# Nanobody design against ribosomal protein eS17

The target was small ribosomal subunit protein eS17 from a Candidatus Lokiarchaeota archaeon.

Target sequence: MCGKVRTETIKKYANKIYETFSDKFNLDFENNKKVLKDYTIYNSKHFRNRIAGYITRILKTKMMQEKIDNQDTS

Starting nanobody, numbered sequentially along the chain: QVQLVESGGGSVQAGGSLRLSCAASGKTDSILAMGWFRQAPGKEREGVAALSTRGDITYYADSVKGRFTVSLDNAKNTVYLQMNSLKPEDTALYYCAAAMIFIKFQLSASNYEYWGQGTQVTVSA

Here is the predicted structure of the unmutated complex.
């Protein structure tokens, strides 16, 4: 069963939404789903979940890269 | 995959009215937001009005509140912009835009994926 929305499209919307409401998203996927529910209107929960997942991944990647770049915590 | 065609632009004297239309075609089932943007010469493109195609949510720029009304005819996949009490500062190229998700509380052009070619509105003093 193929999805109707390409991953590239999900990434585009996730990036735009993250830029718009960056202060409301965090590493908690459930929080990010709630933010999308409150601040957007979408066709399906599956579409929302894919966007939330990508936003969560953006944040996790940024945190991991920050740790790598610092390498030093004391 | 979605094509947008604007019509209804033209020249009018201040205080007059125009109604813009934007017909959407293609894979329109995926569209959740439609809206209007405008760009005057030498200025950045700005949001005018938008609506969610599924709900009753609309959003307007402060500069057009009370004068402009955005509406949707679902049967025709057509969004309208009724512009009343027009002012010379409303002179601009008006673009229709569409997206797969409606983002509340703001009008940002970067959130829209599909664009029409624009229709000119000129308001003389």
């Amino acid at each position: 069963m193929c999805g109707k929305v390409r991953t590239e499209t999900i990434k585009k919307y996730a990036n735009k939404i993250y830029e718009t409401f960056s202060d409301k998203f965090n590493l908690d996927f459930e929080n990010n789903k709630k933010v999308l529910k409150d601040y957007t209107i979408y066709n399906s929960k599956h579409f929302r979940n894919r966007i939330a997942g990508y936003i969560t991944r953006i944040l996790k990647t940024k945190m991991m890269q920050e740790k790598i770049d610092n390498q030093d915590t004391s | 995959q979605v094509q947008l065609v604007e019509s209804g632009g033209g020249s009018v004297q201040a205080g007059g009215s125009l109604r813009l239309s934007c017909a959407a075609s293609g894979k329109t089932d995926s569209i959740l937001a439609m809206g209007w943007f405008r760009q005057a010469p030498g200025k950045e493109r700005e949001g005018v009005a938008a609506l969610s195609t599924r709900g009753d949510i609309t959003y307007y720029a402060d500069s057009v509140k009370g004068r402009f009304t955005v509406s949707l005819d679902n049967a025709k996949n057509t969004v309208y912009l009724q512009m009343n009490s027009l002012k010379p500062e409303d002179t601009a190229l008006y673009y229709c835009a569409a997206a797969m998700i409606f983002i509340k509380f703001q009008l940002s052009a970067s959130n829209y994926e599909y664009w029409g070619q624009g229709t000119q509105v000129t308001v003389s003093a």

All complex structures were predicted, and every effect on binding was computed from them rather than measured.

## Mutant 1

L32->Q in CDR1 and E113->S in CDR3 were predicted to weaken binding greatly relative to the starting design. Q32 gained a hydrogen bond to target N43 but lost leucine's contact with target I41, while S113 still hydrogen-bonded to target Y13. The new bond may have been poor compensation for hydrophobic contact.

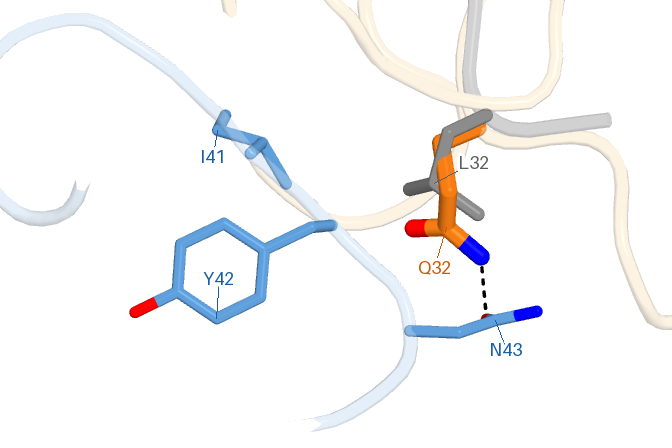
L32->Q beside target I41, Y42 and N43, with the old side chain gray, the new one orange and target residues blue. Here and below, any dashes link polar atoms that lie close in one sampled model; some don't hold up in repeat predictions, and the text doesn't count them.

## Mutant 2

With F102->V and E113->L in CDR3, predicted affinity was far lower. F102 had lain against target I41, their backbones hydrogen-bonded, and E113 had bonded to target Y13. The mutant could not be placed reliably, leaving its contacts unknown.

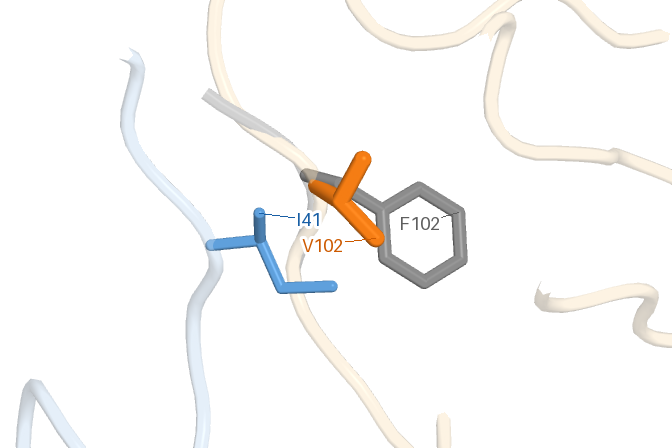
F102->V beside target I41.

## Mutant 3

L32->I, I57->V and F105->Y, one in each CDR, were predicted to stabilize the complex. All kept their target partners: I41, Y42 and N43 for I32, I41 for V57, and Y39 for Y105. Binder S30 lost its backbone hydrogen bond to target N43. The contacts did not explain the gain, but this mutant became the running best.

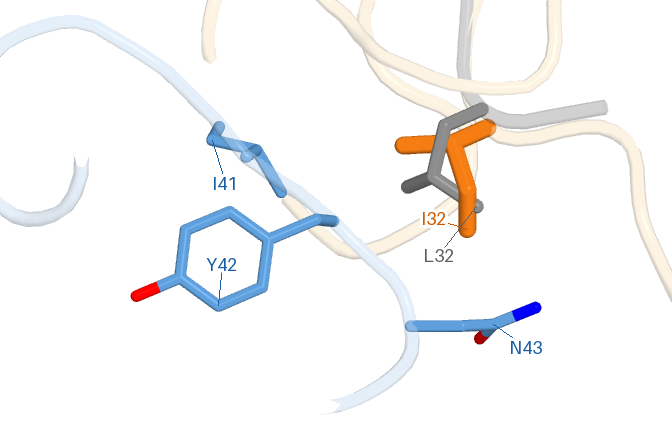
L32->I beside target I41, Y42 and N43.

## Mutant 4

K27->G in CDR1, with Y105->R and E113->Y in CDR3, was predicted to destabilize the complex severely. Position 27 had no lasting target contact either way. Y113 traded a hydrogen bond for contact with target K12 and Y13. R105 left target Y39, suggesting a cost to losing that aromatic pairing.

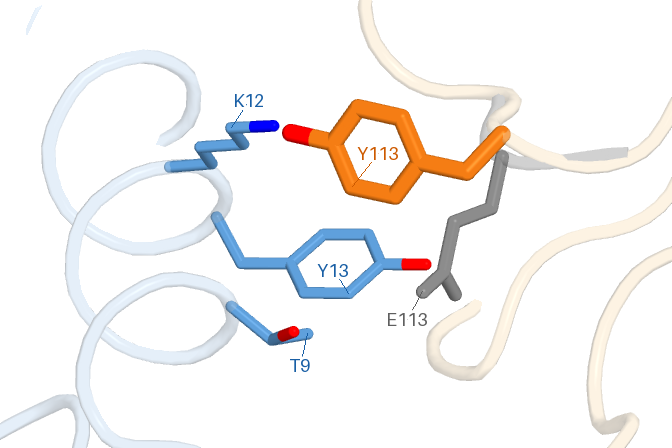
E113->Y beside target T9, K12 and Y13.

## Mutant 5

The CDR3 replacements M100->Y and I103->M gave lower predicted affinity. Y100 stayed against target Y13 but lost target V5, perhaps lacking methionine's flexibility. M103 added target K16 and T20 to I17 and F21. Binder E113 gained a salt bridge with target K12, while binder S110 left K16.

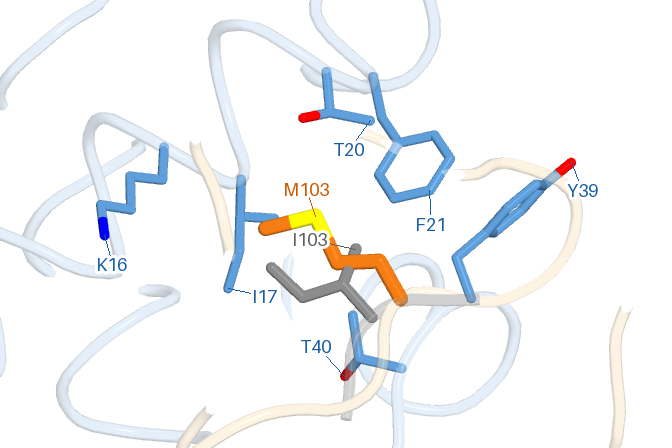
I103->M among target K16, I17, T20 and F21.

## Mutant 6

I32->N, M100->L and S110->D were predicted to weaken binding. N32 retained only target Y42, L100 lost target V5, and binder R54 lost its hydrogen bond to target N43. D110 formed a backbone hydrogen bond with target K16, which apparently could not offset the losses.

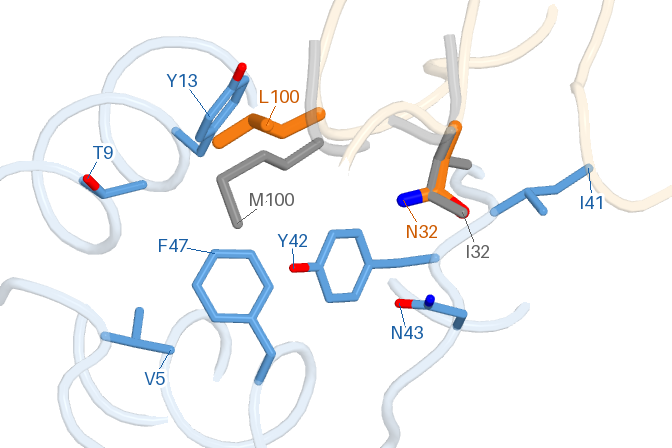
M100->L and I32->N near target V5, Y13, I41 and Y42.

## Mutant 7

After I101->V and E113->Y, predicted affinity was lower. V101 kept target Y13, T40 and F47 but not Y42, and the smaller side chain may have filled this site less well. Y113 lay against target K12, Y13 and K16 without glutamate's hydrogen bond.

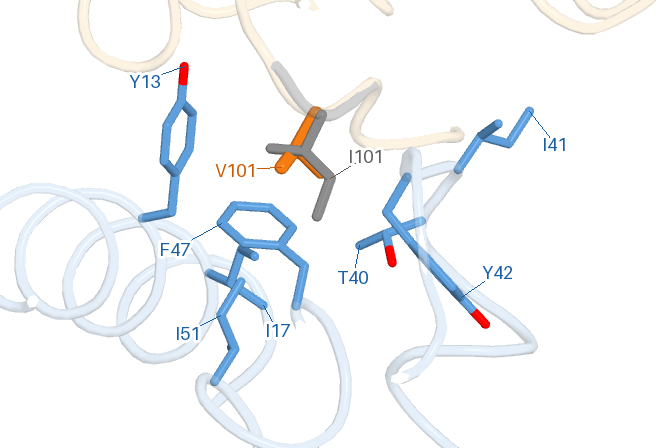
I101->V among target Y13, T40, Y42 and F47.

## Mutant 8

I101->Y, F102->N and I103->M were predicted to weaken binding sharply, and no dependable binding arrangement emerged. The original stretch had covered target Y13, I17, F21, I41 and F47, a largely hydrophobic surface plausibly unsuited to added bulk or polarity.

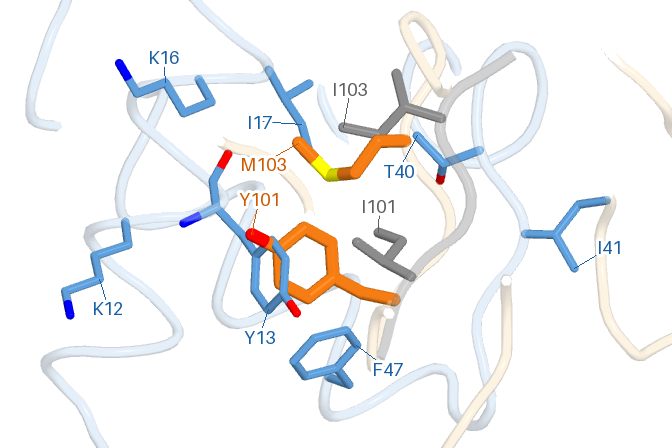
I101->Y and I103->M overlaid on the earlier pose, near target Y13, I17 and F47.

## Mutant 9

In CDR2, S52->T and R54->Y were predicted to destabilize the complex greatly. Position 52 still only grazed target I41, and Y54 merely brushed target N43, to which arginine had hydrogen-bonded. Binder I32 lost N43 and V57 lost I41, suggesting a looser hold on this target loop, although M100 gained target T9.

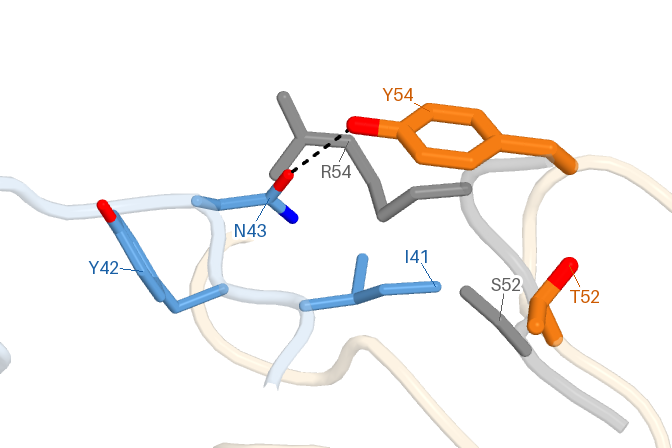
R54->Y and S52->T beside target I41, Y42 and N43.

## Mutant 10

S110->Y and N111->T in CDR3 were predicted to strengthen binding. Both positions kept target K16, while Y110 added target K12 and T111 added target Y13. An aromatic ring can lie along lysine's hydrocarbon stem, and threonine offers a methyl group, so both may have suited this helix. Binder Y105 also gained target F21, and S108 gained K16. This mutant became the running best.

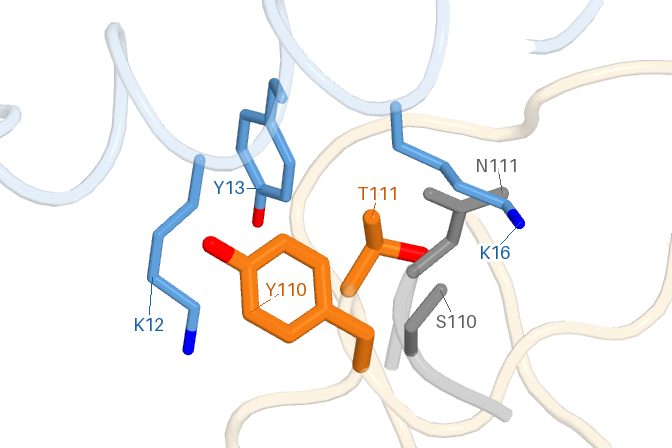
N111->T and S110->Y beside target K12, Y13 and K16.

## Mutant 11

For S52->I, K104->D and S108->R, predicted affinity was much lower, and the binder's placement was uncertain. K104 had hydrogen-bonded to the backbones of target D38 and Y39. Aspartate near D38, or arginine near target K16, could have brought like charges together.

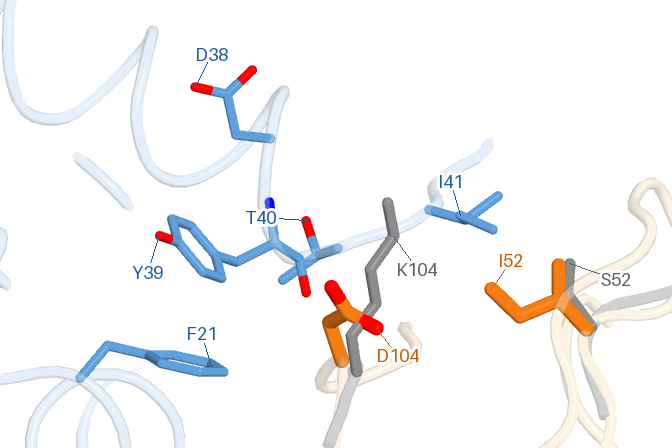
K104->D and S52->I overlaid on the earlier pose, near target D38, Y39 and I41.

## Mutant 12

I32->K and M100->K were predicted to destabilize the complex. K32 hydrogen-bonded to target N43 but left I41, as Q32 had, and binder R54 lost its own N43 bond while S30 regained one. K100 lost target V5 and only skimmed Y13. Charge seemed ill suited to these hydrophobic contacts.

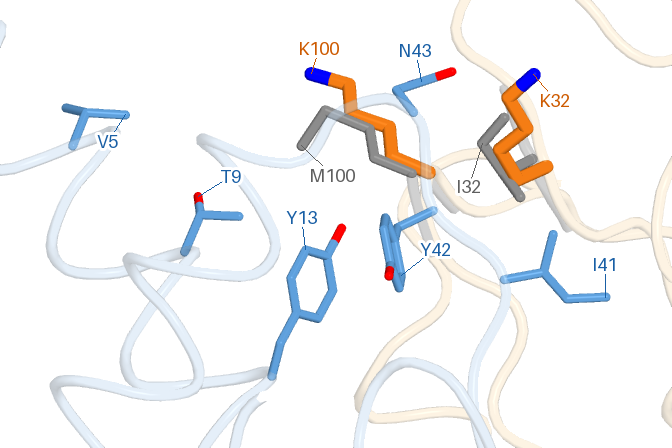
I32->K and M100->K near target V5, Y13, I41 and N43.

## Mutant 13

S52->W, F102->L and Y105->W gave far lower predicted affinity. W52 reached target I41, and L102 preserved both the backbone bond and the contact there. However, W105 kept target Y39 without F21, binder S108 left target K16, and E113 lost its bond to target Y13. The bulky tryptophans may have shifted CDR3.

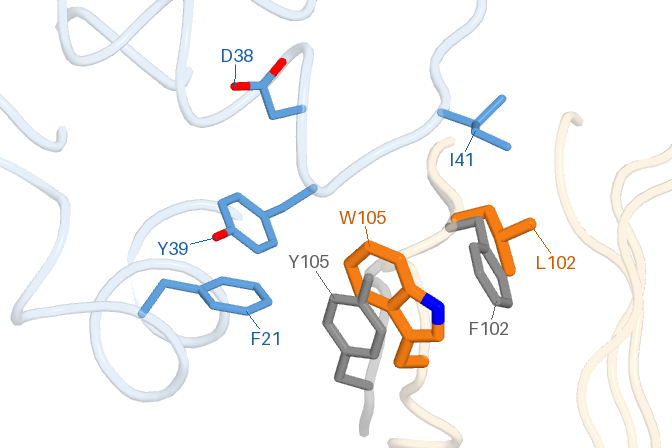
F102->L and Y105->W near target F21, Y39 and I41.

## Mutant 14

I101->R, I103->S and K104->F were predicted to weaken binding drastically, leaving no trustworthy model of the complex. Likely liabilities included a charge beside target F47, too little side chain to cover target I17 and F21, and no lysine to bond with the target D38 backbone.

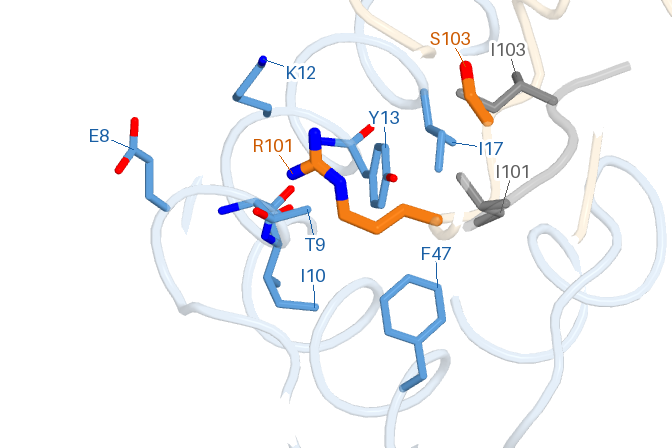
I101->R and I103->S overlaid on the earlier pose, near target Y13, I17 and F47.

## Mutant 15

With I101->V, Y105->P and S108->Y, predicted affinity was much lower. V101 kept isoleucine's partners and added target Y42. P105 lost target F21 and Y39, Y108 lost target K16, and binder Y110 lost target K12. Proline, lacking an aromatic ring and restricting the backbone, may have disturbed this stretch.

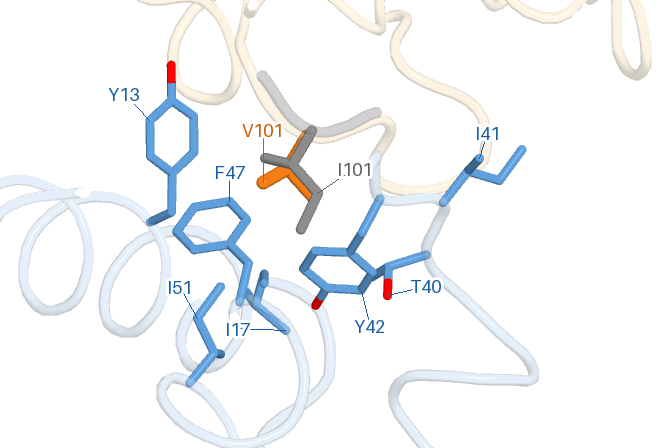
I101->V among target Y13, T40, Y42 and F47.

## Mutant 16

S52->G and K104->F were predicted to destabilize the complex severely, and the binding geometry was unresolved. S52 had scarcely met target I41, whereas K104 had engaged target D38, Y39 and I41. Losing lysine therefore seemed the likelier cause, though it was never replaced alone.

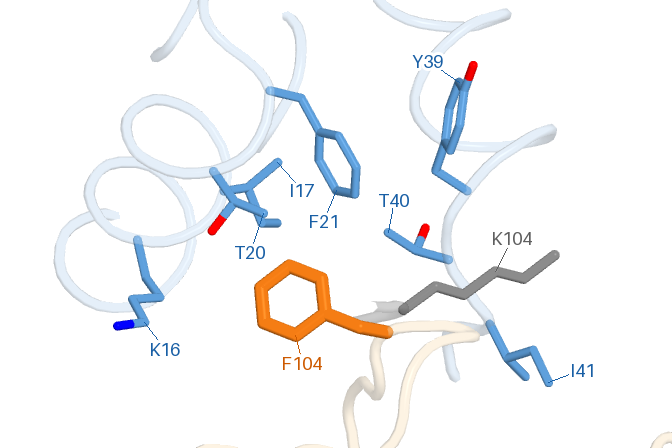
K104->F near target Y39, T40 and I41.

## Mutant 17

Y105->K and S108->Y were predicted to weaken binding greatly. Y108 remained against target K16, while K105 kept target F21 but lost Y39. This again suggested that position 105 needed an aromatic ring, although Y108 could have contributed.

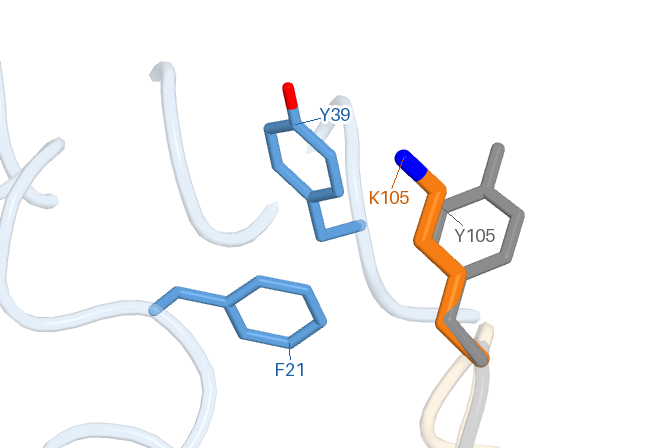
Y105->K beside target F21 and Y39.

## Mutant 18

F102->L and I103->W gave far lower predicted affinity and no credible docking. Leucine removed the ring beside target I41, and tryptophan may have been too large for isoleucine's place against target I17 and F21.

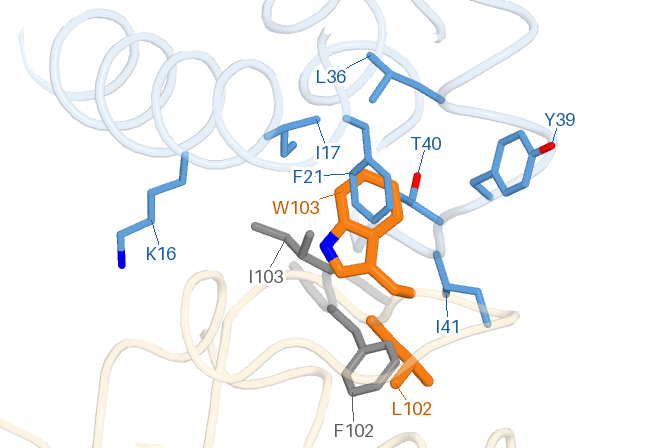
I103->W and F102->L near target I17, F21 and I41.

## What the predictions favored

Mutant 10 was the best overall, carrying L32->I, I57->V, F105->Y, S110->Y and N111->T. Its interface was modelled confidently, and its predicted affinity was higher than the starting design's.

Final sequence: QVQLVESGGGSVQAGGSLRLSCAASGKTDSIIAMGWFRQAPGKEREGVAALSTRGDVTYYADSVKGRFTVSLDNAKNTVYLQMNSLKPEDTALYYCAAAMIFIKYQLSAYTYEYWGQGTQVTVSA

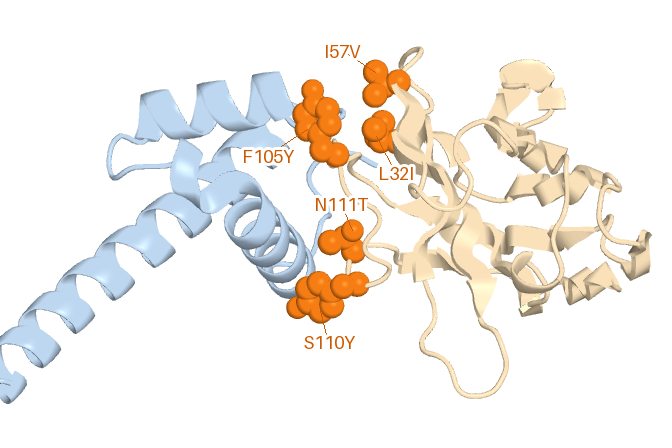
The final complex, with the target pale blue, the binder pale orange and side chains differing from the start as orange spheres.

Replacements always came in groups, so individual preferences remained inferences. CDR3 carried most of the interface. The predictions favored flexible, nonpolar M100 against target V5 and Y13, and medium-sized aliphatic I101 and I103 against target Y13, F47, I17 and F21. They also favored F102 and K104, whose backbones bonded to target I41 and Y39, and a phenylalanine-sized ring at 105, with tyrosine spanning target F21 and Y39.

Along the target's K12, Y13 and K16 helix face, the favored set was Y110, T111 and the hydrogen-bonding E113. At the target loop from I41 to N43, it was aliphatic I32 and V57, with R54 bonding to N43.

The predictions argued against polar or charged side chains at 32 and 100 to 103, tryptophan at 103 or 105, and giving up F102, K104 or the ring at 105. A new hydrogen bond did not rescue any mutant that surrendered hydrophobic contact with target I41.